# Mutating an antibody Fv against the anti-sigma F factor antagonist

The target, the anti-sigma F factor antagonist: MKIEFQKKSSALIVKIQGEIDHHCAAIIREKIEKEYQKSDTKNLVFDFEFVTFMDSSGIGMVIGRYKNVLAYGGKTAVVNANEKVSKIFQMAGMQKIIPQYQSVAEALQQMGGVKNAV

The starting antibody Fv: VH: QVQLQQSGAELVKPGASVKISCKASGYDFKFDLMNWVKQRPGKGLEWIGQILPLTGNINYNGKFKGKATLTADKSSSTAYMQFSSLTSEDSAVYFCAREEYDGGLAMDYWGQGTTLTVSS VL: DIQMTQTTSSLSASLGDRVSISCRASQDISNELNWYQQKPDGTVKLLIHYASSLQSGVPSRFSGSGFGTDYSLTITNLEQEDIATYFCQQNFQLPLTFGAGTKLEIK

The site is mostly helical. It includes nonpolar target residues (Ile59, Ile63, Ile97), two glycines (Gly60, Gly64), basic residues (Arg29, Arg65, Lys67) and a polar patch (His22, Ser56, Ser57). Antibody residues are marked HC for heavy chain or LC for light chain, numbered sequentially along each. All structures and outcomes here come from computation, and none is measured.

## Trial 1: LC Glu32 to Leu, LC Phe92 to Lys

What follows from removing a charge in CDR-L1 and adding one in CDR-L3?

The pair ranks better than the start and becomes the working design. LC Glu32 sits near the like charge of target Asp55, whereas leucine rests against target His22. Neither residue at LC 92 makes a lasting contact. Relief of repulsion is plausible, though the mutations are not tested separately.

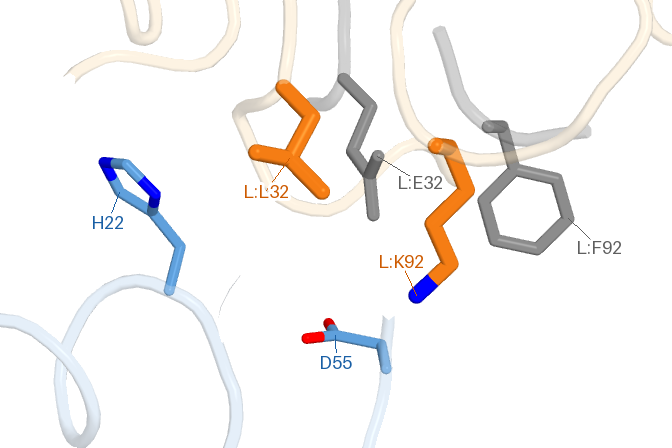
LC Glu32 to Leu and Phe92 to Lys with target His22 and Asp55; old side chains are gray, new ones orange and target residues blue. In every panel, a dashed line is a polar contact in that particular model; some don't hold up in repeat predictions, and the text doesn't count them.

## Trial 2: HC Leu54 to Val, HC Leu105 to Gln

How does the design fare with a shorter CDR-H2 side chain and a polar one in CDR-H3?

By the model it is more likely to bind, and both mutations are kept. Valine preserves the contact with target Ile97. Glutamine retains target Ser57 and adds His22, while HC Phe31 gains target Ile63. An amide may suit that polar patch, but either mutation could be responsible.

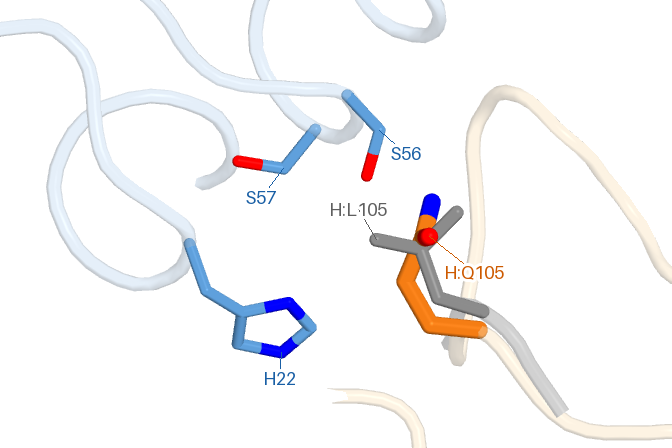
HC Leu105 to Gln with target His22, Ser56 and Ser57.

## Trial 3: HC Phe31 to Leu

What happens when a CDR-H1 ring gives way to a branched chain?

The variant ranks far worse and is dropped. Phenylalanine lies against target Ile63, Tyr66 and Lys67; with leucine, the antibody cannot be placed reliably. Hydrophobicity alone seems insufficient here.

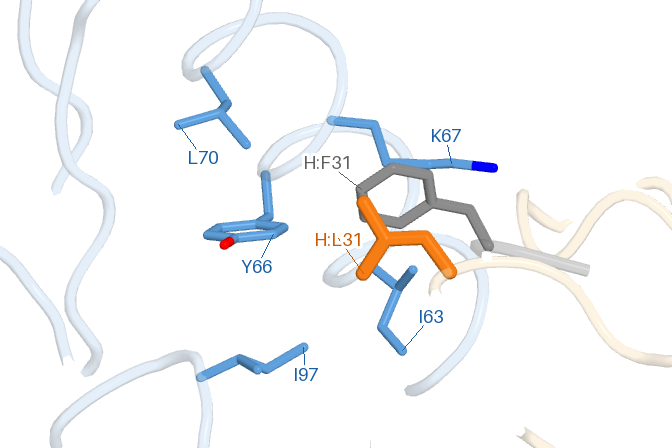
HC Phe31 to Leu with target Ile63, Tyr66 and Lys67.

## Trial 4: HC Asp102 to Tyr

What does trading an acid for an aromatic ring do in CDR-H3?

Binding becomes far less likely, by the model, so aspartate stays. It forms salt bridges with target Arg29 and Arg65 and lies over Gly60 and Gly64. Tyrosine yields no dependable pose, perhaps through lost charge, added bulk or both.

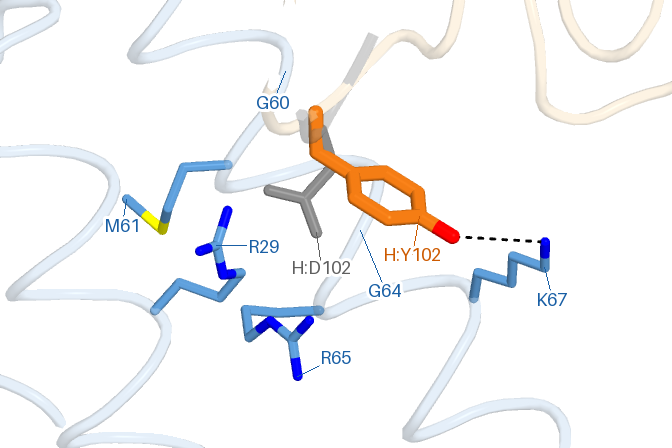
HC Asp102 to Tyr with target Arg29, Gly60, Gly64 and Arg65.

## Trial 5: HC Asp28 to Glu, HC Thr55 to Asn

How do a longer acid in CDR-H1 and an amide in CDR-H2 perform?

Together they rank far worse, and neither is kept. HC Asp28 only grazes target Lys67, while HC Thr55 contacts target Gly93 and Ile97 and makes a backbone hydrogen bond to Lys96. The variant's placement is uncertain. Threonine's richer contacts make its loss the likelier cause, though this is unproven.

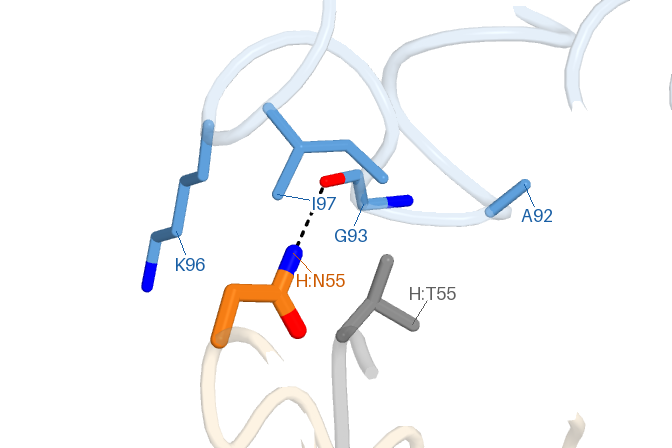
HC Thr55 to Asn with target Gly93, Lys96 and Ile97.

## Trial 6: HC Asp28 to Leu, HC Asp102 to Tyr

What if aspartates in both CDR-H1 and CDR-H3 become larger and neutral?

This design ranks far worse and is set aside. No trustworthy pose emerges to replace the light touch on target Lys67 and the arginine salt bridges. Tyrosine alone has the same effect, so little is learned about leucine.

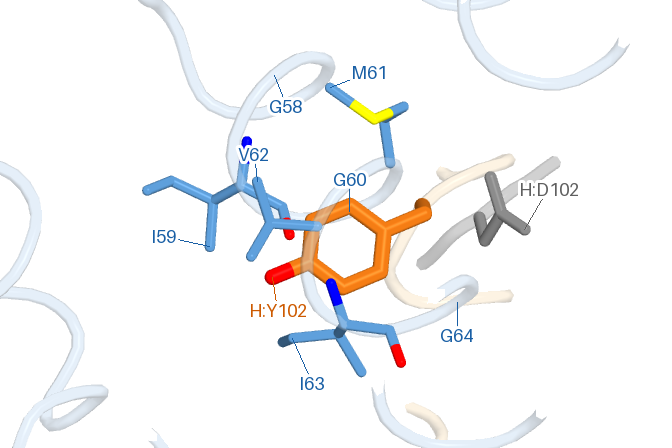
HC Asp102 to Tyr, overlaid on the working design's pose, with target Gly58 through Gly64.

## Trial 7: HC Asp102 to His

How does a smaller, polar ring do at this CDR-H3 position?

The model rates it far less likely to bind, and aspartate remains. Histidine touches target Gly64 and makes a backbone hydrogen bond to Arg29, and HC Gln105 gains a hydrogen bond to target His22. However, both salt bridges vanish. Alongside tyrosine, this suggests that the arginines favor a negative partner.

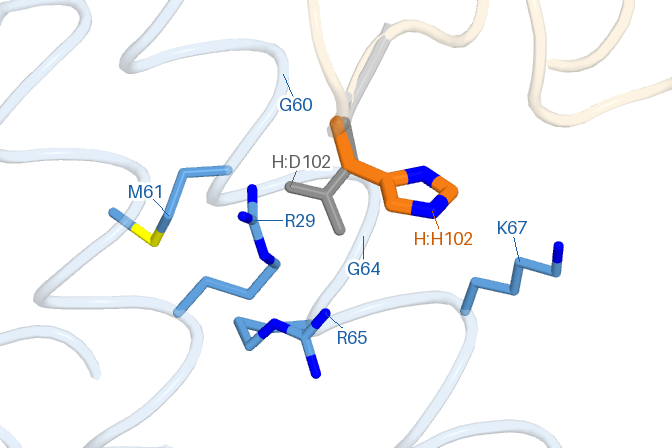
HC Asp102 to His with target Arg29, Gly64 and Arg65.

## Trial 8: HC Asp28 to Asn, LC Leu32 to Ile

What comes of neutralizing a CDR-H1 acid and shifting a side-chain branch in CDR-L1?

The result ranks far worse, leaving the working design unchanged. Asparagine loses the faint contact with target Lys67, and isoleucine loses leucine's packing against target His22. Charge or shape could matter, but the pairing hides which.

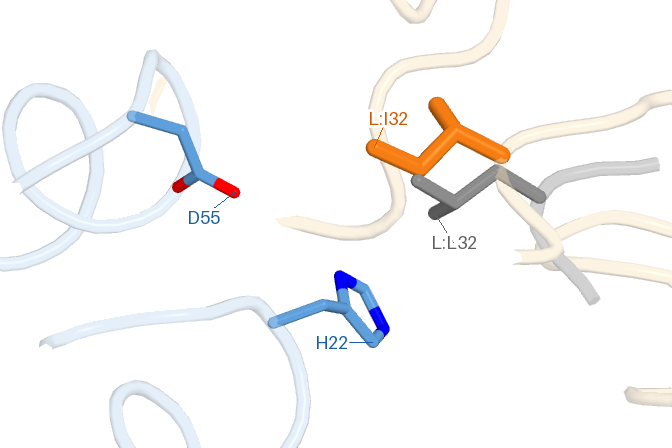
LC Leu32 to Ile with target His22 and Asp55.

## Trial 9: HC Glu99 to Ile

What happens when an acid at the base of CDR-H3 turns hydrophobic?

The design ranks better, and isoleucine is carried forward. Neither residue steadily touches the target, but HC Thr55 gains packing against target Lys96, and HC Gln105 against target Ser56. The effect may be indirect, through loop shape.

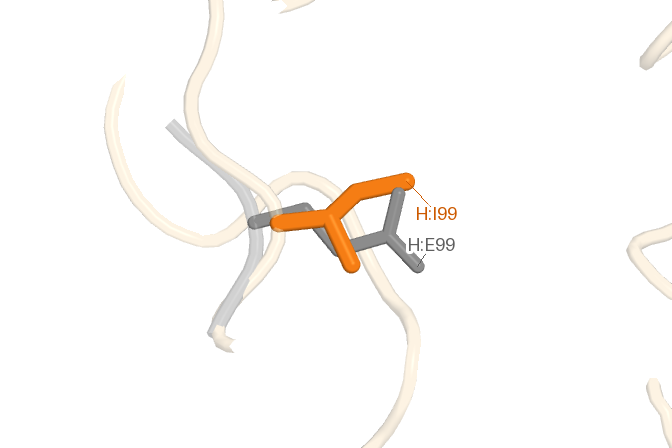
HC Glu99 to Ile, with no target residue near enough to draw.

## Trial 10: HC Lys30 to Glu, HC Gly104 to Asn

What do a charge reversal in CDR-H1 and an added amide in CDR-H3 bring?

The ranking stays about level, and neither is adopted. Before and after, HC 30 has no lasting target contact and HC 104 only brushes target His22, consistent with peripheral roles.

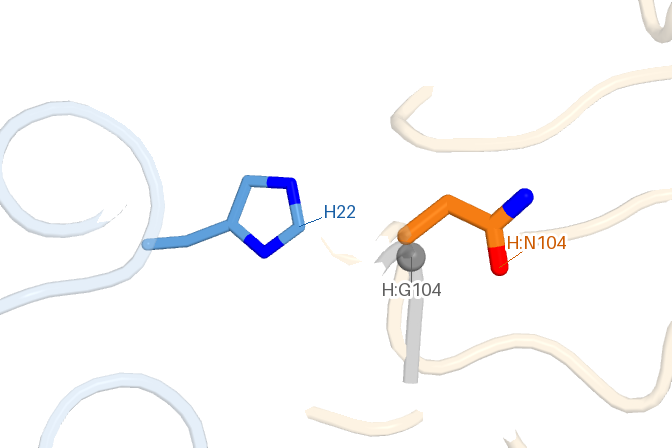
HC Gly104 to Asn with target His22.

## Trial 11: HC Asp28 to Gln, HC Tyr101 to Gln

How does glutamine fare in both CDR-H1 and CDR-H3?

The variant is less likely to bind, by the model, and is not kept. HC 28 still meets target Lys67, while HC 101 keeps target Gly60 and Ile63 but loses Ile59. HC Phe31, Thr55 and Asp102 each shed packing, and the last nears the like charge of target Glu33. HC Gln105 gains a hydrogen bond to target His22. Losing the broad ring may loosen the fit, although that mutation is not isolated.

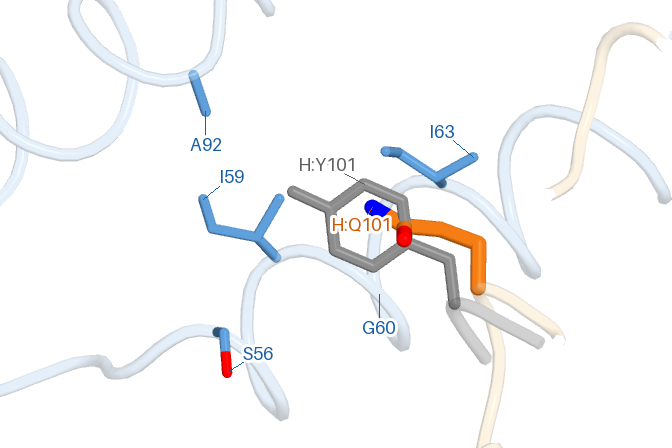
HC Tyr101 to Gln with target Ile59, Gly60 and Ile63.

## Trial 12: HC Asn57 to Tyr, HC Gly103 to Pro

What results from a ring in CDR-H2 and a proline in CDR-H3?

The combination ranks far worse and is discarded. Tyrosine keeps target Ala92 and Gly93, adding packing against Met91 and a hydrogen bond to its backbone. Proline, like glycine, skims target His22 and Arg29, but HC Gln105 loses target Ser56 and Ser57. Proline may distort the loop, though tyrosine could also contribute.

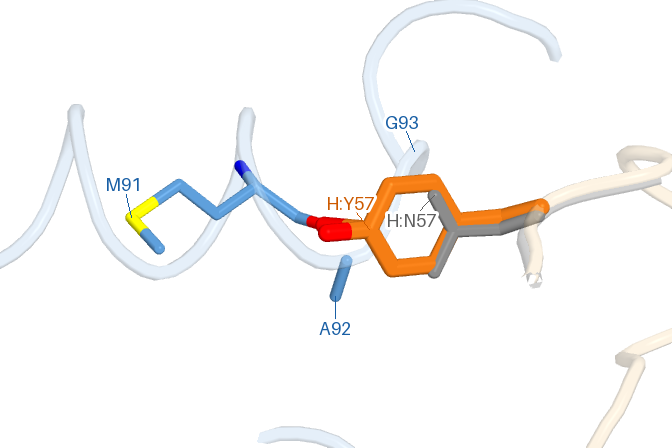
HC Asn57 to Tyr with target Met91, Ala92 and Gly93.

## Trial 13: HC Phe31 to Gln

What if the CDR-H1 ring becomes a flexible amide?

By the model, binding is far less likely, so phenylalanine stays. Its fit against target Ile63, Tyr66 and Lys67 gives way to an unreliable pose. Since leucine behaves similarly, the ring's broad face probably matters.

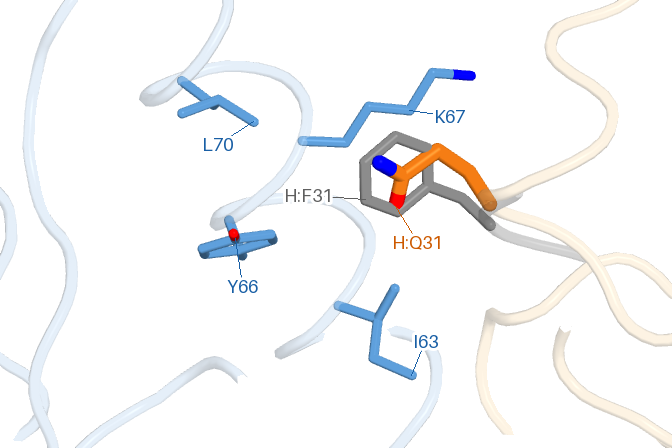
HC Phe31 to Gln, overlaid on the working design's pose, with target Ile63, Tyr66 and Lys67.

## Trial 14: HC Gly104 to Tyr

How does a bulky ring do in place of this CDR-H3 glycine?

It ranks about the same, and glycine is retained. Glycine just reaches target His22, while tyrosine finds no stable partner, suggesting room here but little to gain.

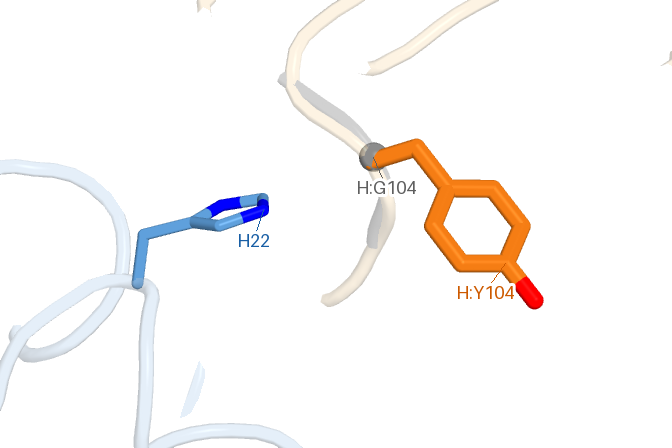
HC Gly104 to Tyr with target His22.

## The resulting design

The best design combines LC Glu32 to Leu, LC Phe92 to Lys, HC Leu54 to Val, HC Leu105 to Gln and HC Glu99 to Ile. It ranks far better than the start, with a confidently predicted interface.

Its sequence: VH: QVQLQQSGAELVKPGASVKISCKASGYDFKFDLMNWVKQRPGKGLEWIGQILPVTGNINYNGKFKGKATLTADKSSSTAYMQFSSLTSEDSAVYFCARIEYDGGQAMDYWGQGTTLTVSS VL: DIQMTQTTSSLSASLGDRVSISCRASQDISNLLNWYQQKPDGTVKLLIHYASSLQSGVPSRFSGSGFGTDYSLTITNLEQEDIATYFCQQNKQLPLTFGAGTKLEIK

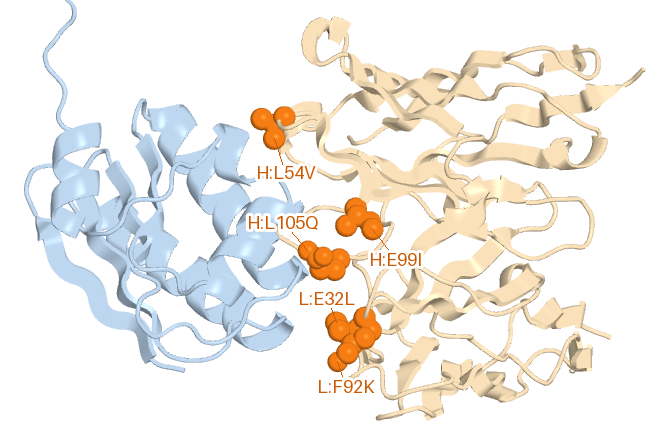
The final complex, with the target pale blue, the antibody pale orange and mutated side chains as orange spheres.

## What this target wants

The predictions favor an acid at HC 102 to pair with target Arg29 and Arg65, and an aromatic ring at HC 31 against target Ile63, Tyr66 and Lys67. Less certainly, because the mutations are paired, they favor HC Tyr101 over target Ile59, HC Thr55 beside target Lys96 and Ile97, and polar HC Gln105, which finally hydrogen-bonds to target Ser56. HC Asp28, Leu52, Val54 and Asn57 and LC Tyr50 supply further packing.

They also prefer isoleucine to glutamate at HC 99, and possibly leucine to glutamate at LC 32. They disfavor neutral rings at HC 102, losing the ring at HC 31 and, tentatively, tyrosine at HC 57 or proline at HC 103.